# A nanobody against a Bifidobacterium tail assembly chaperone

## The starting interface

The starting design was a 113-residue nanobody set against a helical surface of a tail assembly chaperone from Bifidobacterium, possibly one domain of that protein. All structures and binding outcomes here are computed predictions, with no measured affinities behind them.

Target sequence: MTAKKNDTETPKKEFPETFGQLVEEYPELKGLPELVPARDFNAEQSADFTVLLTLLDTQMPGLDAKDDPMDAALLVARVVSISNDFYKGLAKDEKAYEQWATGRDGNVLFSAFLALSMFYRVELGKSEASRTPTETARSN

Starting nanobody: EVQLVESGGGVVQPGGSLRLSCVASRINFELAWMAWYRQTPGNQRDWLATISFTGSTSYADSVKGRFTVSRDNAKNTVYLQMNSLRPEDTALYYCRDSRTGYWGQGTLVTVSS

Predicted structure:
Amino acid sequence: MTAKKNDTETPKKEFPETFGQLVEEYPELKGLPELVPARDFNAEQSADFTVLLTLLDTQMPGLDAKDDPMDAALLVARVVSISNDFYKGLAKDEKAYEQWATGRDGNVLFSAFLALSMFYRVELGKSEASRTPTETARSN
Amino acid sequence: EVQLVESGGGVVQPGGSLRLSCVASRINFELAWMAWYRQTPGNQRDWLATISFTGSTSYADSVKGRFTVSRDNAKNTVYLQMNSLRPEDTALYYCRDSRTGYWGQGTLVTVSS
Repeated sequence: MTAKKNDTETPKKEFPETFGQLVEEYPELKGLPELVPARDFNAEQSADFTVLLTLLDTQMPGLDAKDDPMDAALLVARVVSISNDFYKGLAKDEKAYEQWATGRDGNVLFSAFLALSMFYRVELGKSEASRTPTETARSN
Repeated sequence: EVQLVESGGGVVQPGGSLRLSCVASRINFELAWMAWYRQTPGNQRDWLATISFTGSTSYADSVKGRFTVSRDNAKNTVYLQMNSLRPEDTALYYCRDSRTGYWGQGTLVTVSS
């Protein structure tokens, strides 16, 4: 695993706000072709993404309590498979996506999909927040 | 090379509280599952708590309701707030990057009268 340099001395660190910044920080994503942005998700994509996040948020952390490393390996494999199917469905050029995903180490793909999933979680949250009426739009 | 440094251990009376910190470097901390374990002499390390990269938590039954794990991604730090401490909580406490398996050096907590 390639360690990312962390500066614990000074700066406030924010999660990348653009895809370019994301790739700069997570080079596992280099060469990933264009995907549907979070603001354009259809209902099925939003629901499928919720399933992926739930898998990551609740089942992965529980592995620390497990005695069986096979359970961990199978869950990682399930995360990679579900993530790949989801992000392939977002690809505007599916063939380019498949080329990007082919011949890659499973752990590298797992890392890439974690970074993507965090990015999309933030972006979908921004999209949802933009639907809230402002005070100025409301008649008294 | 991942580095995890625990701090905040010390001596406290039963019923007291301590807050442990673990500062991580050279990892993608915002994507990490961070965990706390403890170990007494002659025994294996016992899992206590884990926090996911989004902040979801889970706890061992022995500490549920008394210990709280939290994280601050801006500081690459995970915390363990320990309340209502008991003499059986006396142990060397470790943080762990659960995905990669790296361990810190540990910080000693002693709960005694």

Numbering runs sequentially along each chain rather than by an antibody scheme, and residues belong to the nanobody unless assigned to the target.

In CDR1, L31 lay against target Y26, L114 and A115, while W33 covered target L56, M60, P61, F110 and L114. In CDR2, F53 touched target L56, L114 and M118, and T54 hydrogen-bonded to target D57. T50 and the CDR3 residues R96 and S98 made polar contacts with target D64, beside the framework's W47.

Each trial was compared with the reference, meaning the best design up to that point. Mutations were carried forward only when the variant became the new reference.

## CDR1 and CDR2 contacts

Trial 1, N28V/T50S, was predicted to impair binding. N28 had rested on target Y26, and T50 had touched target P61 while hydrogen-bonding to target D64. Serine keeps threonine's hydroxyl but lacks its methyl group, so some packing may have been lost. The variant had no reliable pose, however, and neither mutation could be singled out.

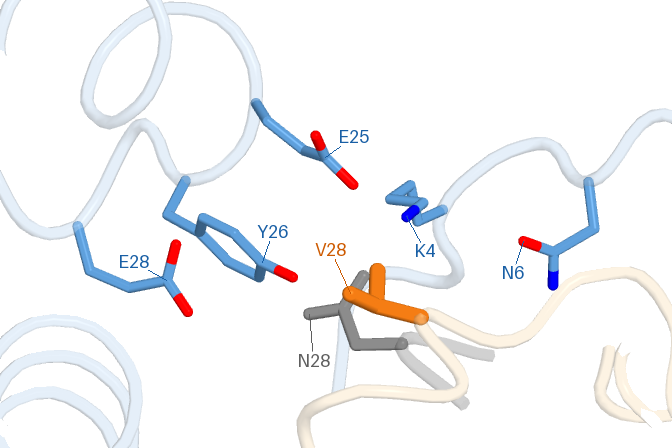
N28V laid onto the reference pose near target E25 and Y26, with the old side chain gray, the new one orange and target residues blue. These views use one predicted model apiece and draw its polar contacts as dashes; the text follows the consensus of the predictions, so the two can differ.

In trial 2, E30D/S52D/S58E was predicted to impair binding severely, and no dependable complex emerged. E30 had formed a salt bridge with target K13 and a hydrogen bond with target Y26, which a shorter aspartate might not reach. S52 had grazed target D57 and P61, and S58 only the proline. Adding carboxylates near that target aspartate plausibly caused repulsion.

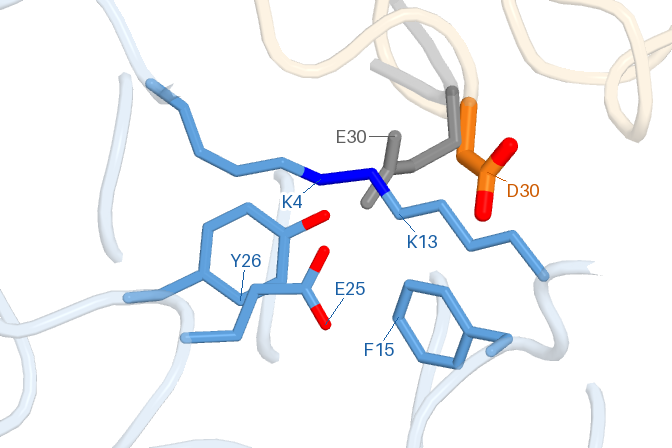
E30D superimposed on the reference pose, with target K13, F15, E25 and Y26.

A large improvement in binding was predicted for trial 3, L31I/F53L/T54I. I31 kept target Y26 and L114 but exchanged target A115 for M118. The nanobody's L53 retained target L56 and M118 while releasing L114. I54 gave up threonine's hydrogen bond, stayed against target D57 and R121, and also reached target L53 and M118.

The pose shifted, bringing S52 against target D57 and S98 against target M60. It also cost S56 its packing on target D57 and R96 its salt bridge with target D64. A better fit among aliphatic side chains probably outweighed these losses, though this trial alone could not divide the credit. The variant became the reference.

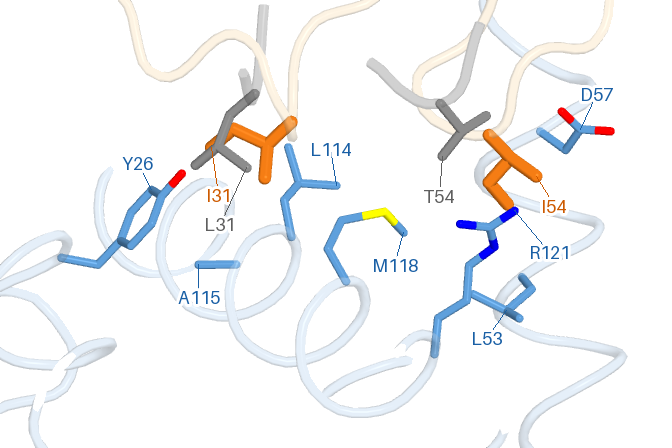
L31I and T54I among target Y26, L53, D57, L114, M118 and R121.

Trial 4 introduced S56G, which was predicted to improve binding. The serine had hydrogen-bonded to target D57, and glycine did so through its backbone. Because glycine tolerates backbone angles that strain other residues, it may have let the CDR2 turn settle against the aspartate more easily. S56G was carried forward.

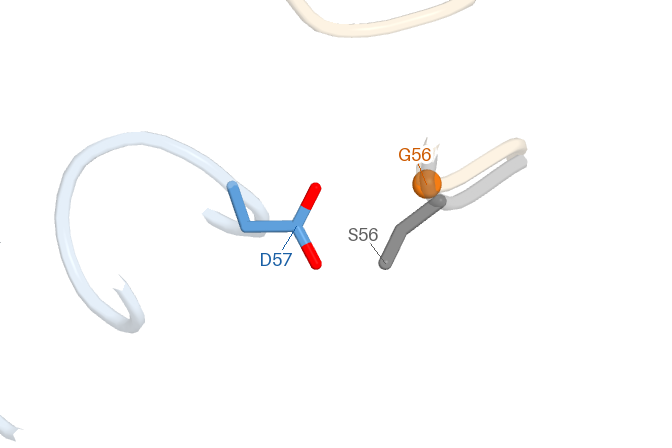
S56G beside target D57.

## CDR3 and the edges of the site

The I54F/S98T pair of trial 5 was predicted to impair binding greatly. F54 added target L56 and M118 to the contacts I54 then held, while T98 kept the hydrogen bond to target D64 but left target M60. Elsewhere, W33 lost its hydrogen bond to the backbone of target L56, the nanobody's L53 lost its packing on that residue, and R96 lost a salt bridge with target D67. The added bulk may have won local contacts by displacing its neighbours.

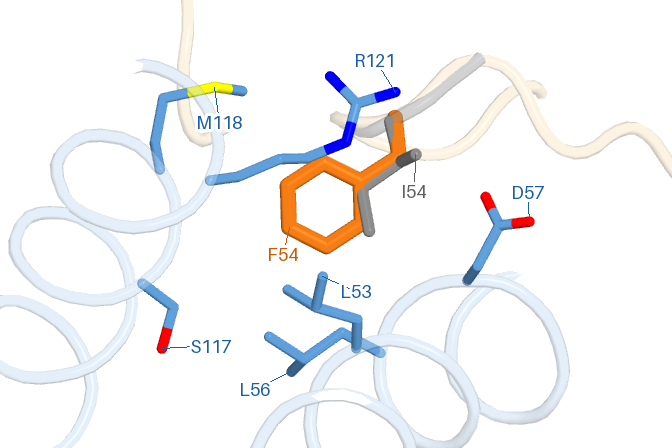
I54F with target L53, L56, D57, M118 and R121.

For trial 6, N28D/S58F/R96N, the prediction was strongly impaired binding. N28 had touched target Y26, S58 had touched target P61, and R96 had paired with target D64 and D67. No trustworthy pose was obtained, but asparagine cannot form those salt bridges, and making the nanobody more negative probably suited this acidic region poorly.

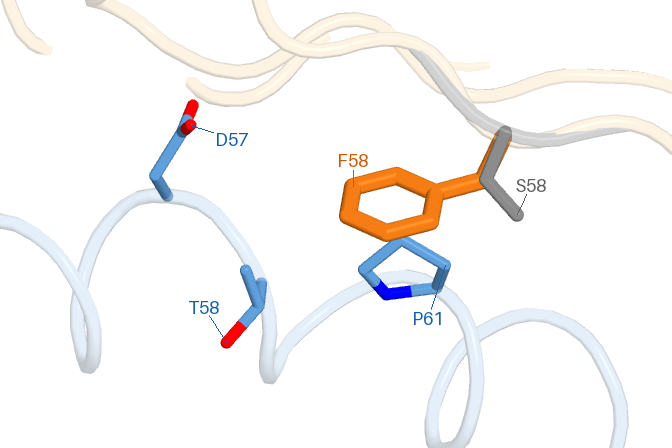
S58F placed on the reference pose near target D57, T58 and P61.

Trial 7, E30F, was predicted to leave binding essentially unchanged. In the reference, E30 lay on target F15, close to the like charge of target E25. Phenylalanine removed that charge and packed against target K13, E14 and F15. This broader contact brought no evident advantage, suggesting a tolerant edge position, and the reference kept E30.

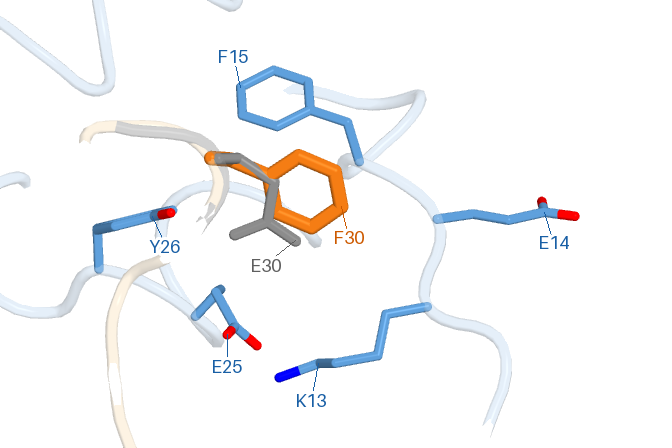
E30F alongside target K13, E14, F15, E25 and Y26.

## CDR2 against the target helices

With T50K/S52Y/S58L, trial 8 was predicted to impair binding heavily. T50 had hydrogen-bonded to target D64 and S52 to target D57, while T50 and S58 both touched target P61. All three replacements were larger, and the variant could not be placed with confidence. Crowding was a plausible cause, even though lysine's charge would seem to complement the aspartates.

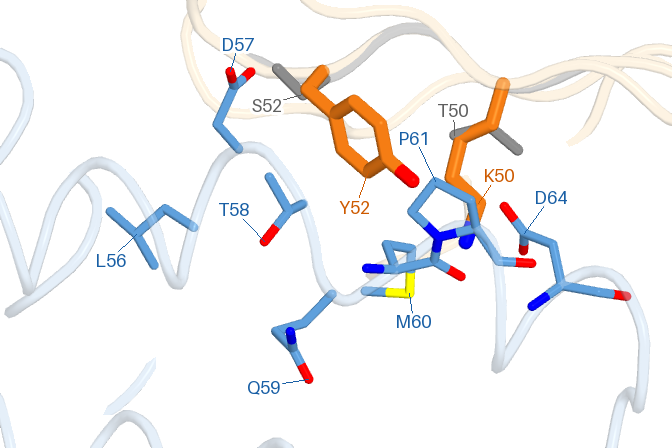
S52Y and T50K overlaid on the reference pose, with target D57, M60, P61 and D64.

Trial 9 made the single mutation I54S and was predicted to impair binding sharply. Isoleucine had packed against target L53, D57 and R121, whereas the serine variant had no reliable pose. Even charged side chains offer carbon surfaces for packing, and serine was probably too small and polar to cover them or the target leucine.

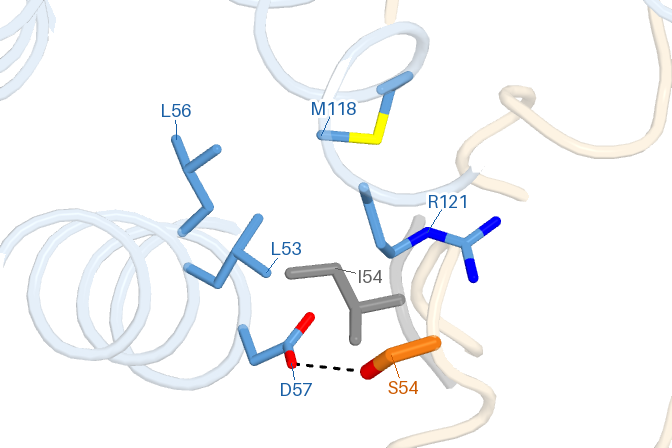
I54S set onto the reference pose among target L53, L56, D57, M118 and R121.

Binding was predicted to be greatly impaired in trial 10, L53Y/I54V. Y53 added target L114 to leucine's contacts, but the shorter V54 lost target L53 and R121, keeping only target D57. W33 lost both its packing and its hydrogen bond at target L56, and S52 moved its packing from target D57 to P61. The pair seemed to overfill one position while underfilling the next.

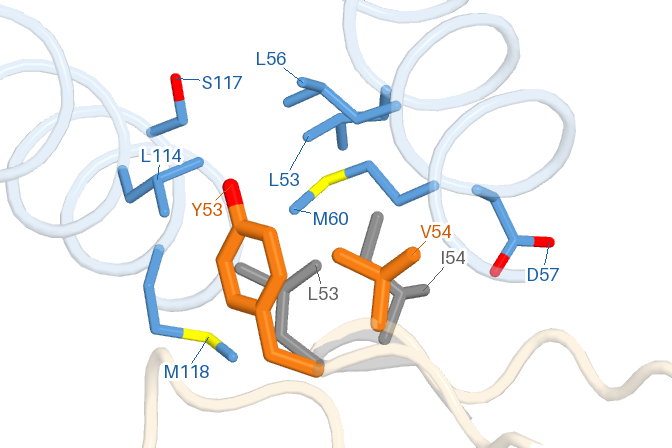
L53Y and I54V with target L53, L56, D57, L114 and M118.

Trial 11 combined I31L/I54M and was predicted to impair binding. Both residues kept their previous partners and touched more, with L31 adding target A115 and M118, and M54 adding target L56 and M118. These contacts did not explain the setback. Isoleucine's more constrained, branched shape may have fitted better at one or both sites.

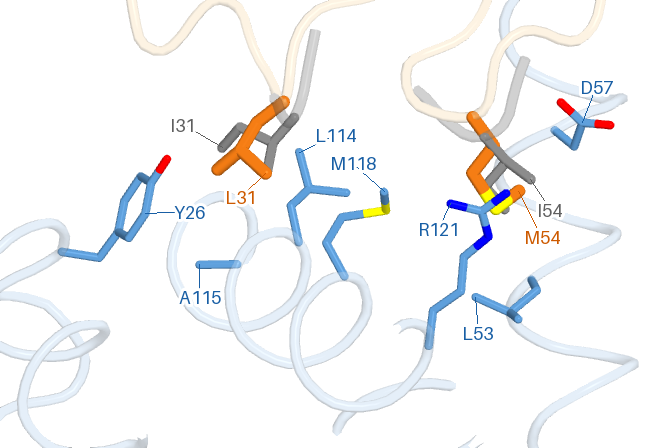
I54M and I31L near target Y26, L53, D57, L114, M118 and R121.

The reversion L53F, in trial 12, was predicted to impair binding substantially. Phenylalanine kept target L56 and M118 and regained L114. T50 gained packing on target D64, but S52 lost its packing on target D57. This isolated mutation showed that leucine was favored here, perhaps because the ring disturbed how CDR2 sat on the helices.

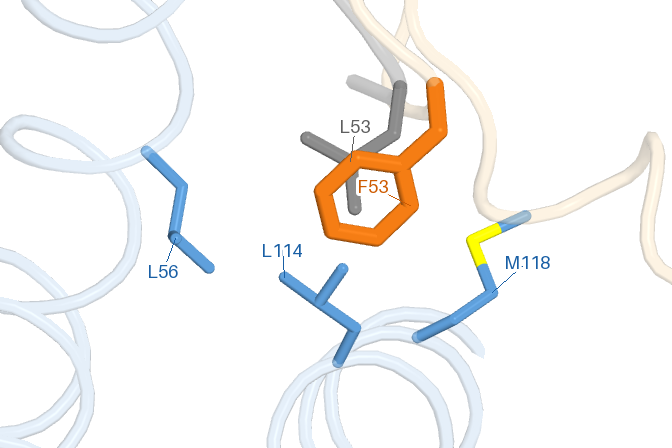
L53F against target L56, L114 and M118.

Trial 13, L53M/S58Y, likewise gave a large predicted impairment of binding. M53 exchanged target L56 for L114, and I54 lost touch with target L53. Y58 stayed on target P61 and added packing and hydrogen bonds at target D57, yet the variant still fell short. Like the aromatic residues tried at position 53, methionine reached target L114, which may have signalled a poorer seating of the loop.

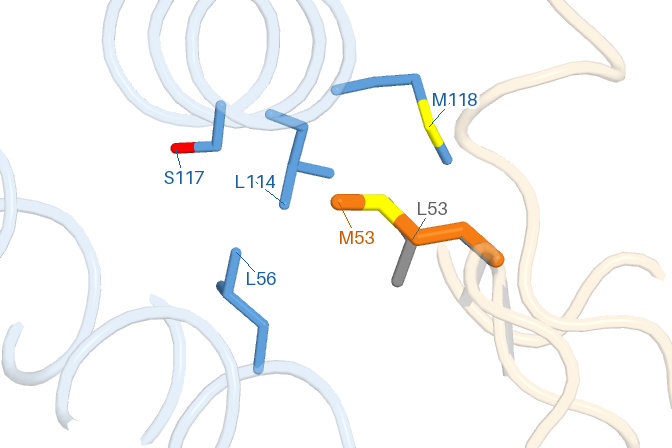
L53M with target L56, L114, S117 and M118.

## Across the three loops

In trial 14, A35G/S52D/R99S was predicted to impair binding severely, with no credible pose. A35 had only brushed target D64, whereas S52 had hydrogen-bonded to target D57 and R99 had rested on target F110. Aspartate at position 52 would replace a hydrogen-bond donor with a repelling charge, although the shortened side chains at 35 and 99 could also have contributed.

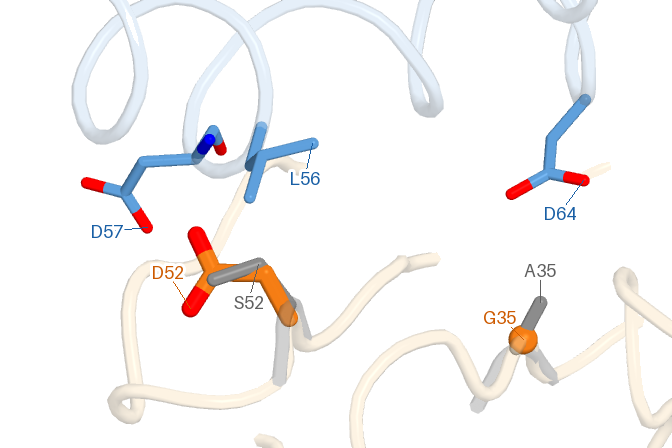
S52D and A35G mapped onto the reference pose near target L56, D57 and D64.

The CDR1 mutations of trial 15, I27V/A32S, were predicted to improve binding. Neither position touched the target consistently before or after, so direct contacts offered no explanation. An effect on the loop that presents I31 and W33 was possible. Both mutations entered the reference.

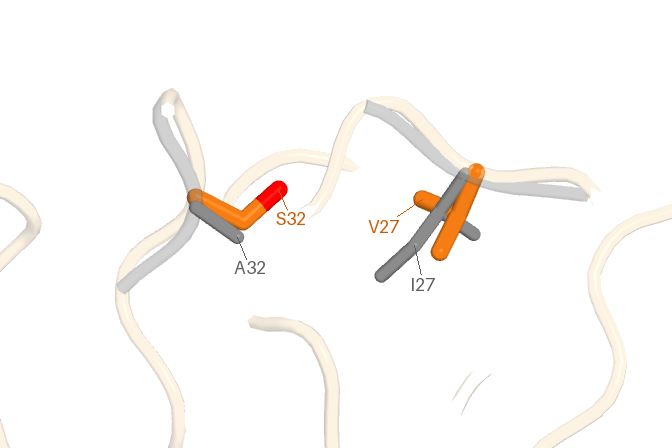
I27V and A32S, with no target residue near enough to be drawn.

Trial 16, N28W/R99W, was predicted to impair binding greatly. N28 had lain against target Y26, and R99 against target F110 and L114. Such partners might seem to invite tryptophan, but the variant yielded no dependable pose. One or both rigid rings may have been too large for the available space.

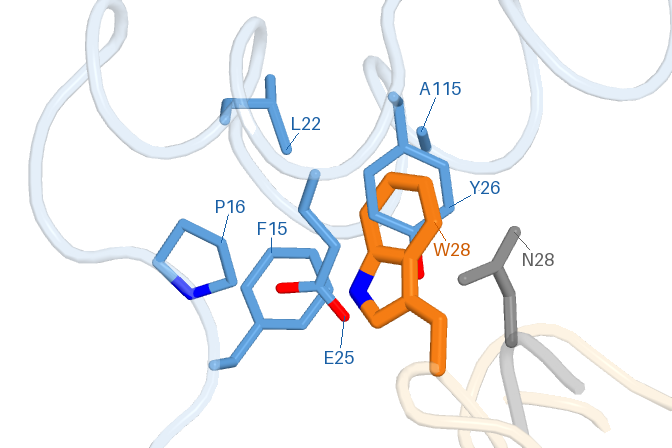
N28W laid onto the reference pose near target F15, L22, E25 and Y26.

A steep impairment of binding was predicted for trial 17, I31A/I54V/S58K. I31 had packed on target Y26 and L114, and S58 on target P61. I54 had covered target L53, D57 and R121, also hydrogen-bonding to the arginine through its backbone. The variant's placement was uncertain, but trimming both isoleucines probably removed useful packing, and the lysine's role could not be separated.

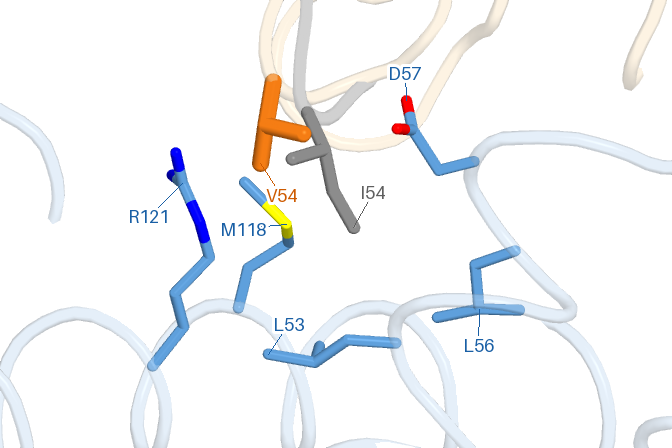
I54V superimposed on the reference pose, with target L53, D57, M118 and R121.

Trial 18, S52Y/I54F/S98G, was predicted to impair binding strongly and gave no reliable complex. S52 and I54 had both lain against target D57, where two aromatic rings might crowd each other. Glycine also removed the side chain with which S98 had touched target M60 and hydrogen-bonded to target D64.

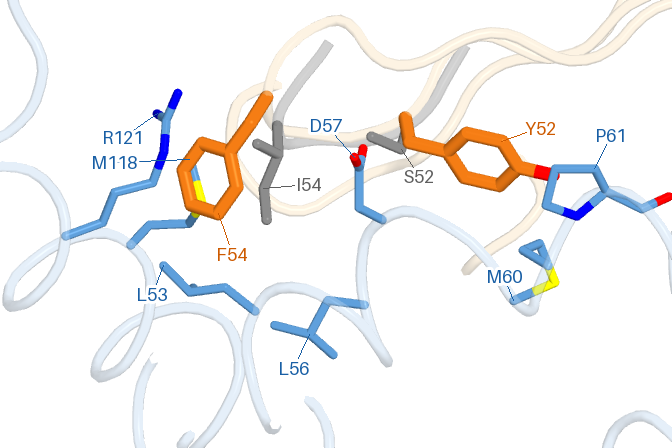
I54F and S52Y overlaid on the reference pose among target L53, L56, D57, M60 and R121.

## What this target wants from a binder

The best design was the reference from trial 15, carrying I27V/L31I/A32S/F53L/T54I/S56G. It had a confidently modelled interface and was predicted to bind far better than the starting nanobody.

Final nanobody: EVQLVESGGGVVQPGGSLRLSCVASRVNFEISWMAWYRQTPGNQRDWLATISLIGGTSYADSVKGRFTVSRDNAKNTVYLQMNSLRPEDTALYYCRDSRTGYWGQGTLVTVSS

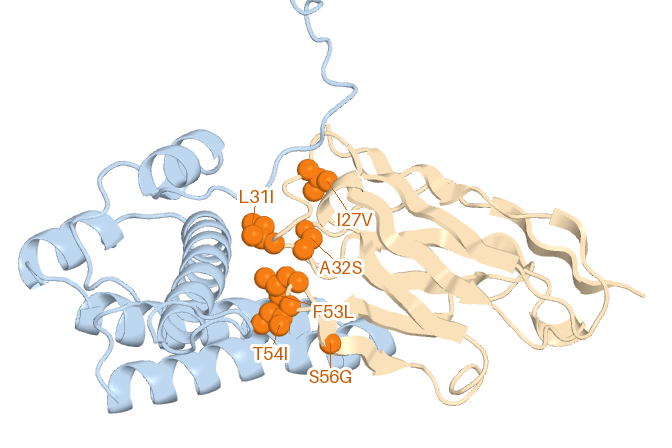
The whole final complex, with the target pale blue, the nanobody pale orange and side chains that differ from the start as orange spheres.

The predictions favored medium-sized aliphatic residues at the hydrophobic center: isoleucine at 31 against target Y26 and L114, leucine at 53 against target L56 and M118, and isoleucine at 54 against target L53, D57 and R121. Single mutations supported the choices at 53 and 54, while the evidence at 31 came from combinations. W33 spanned target L56, M60, F110 and L114 and, like W47, was never varied.

Around target D57 and D64, the favored design used small hydrogen-bond donors, namely T50, S52, S98 and the backbone of G56. R96 supplied a positive charge for target D67, and R99 lay over target F110 and L114. Position 30 tolerated either glutamate or phenylalanine, and V27 with S32 helped without steady target contact.

The predictions argued against an aromatic residue at 53 and a small polar one at 54. Less certainly, because these mutations came in groups, they disfavored other replacements at 54, acids near the target's aspartates, and larger side chains at 50, 52 and 58. Extra contacts alone did not improve predicted binding, and the fit of each side chain among its neighbours appeared to matter more.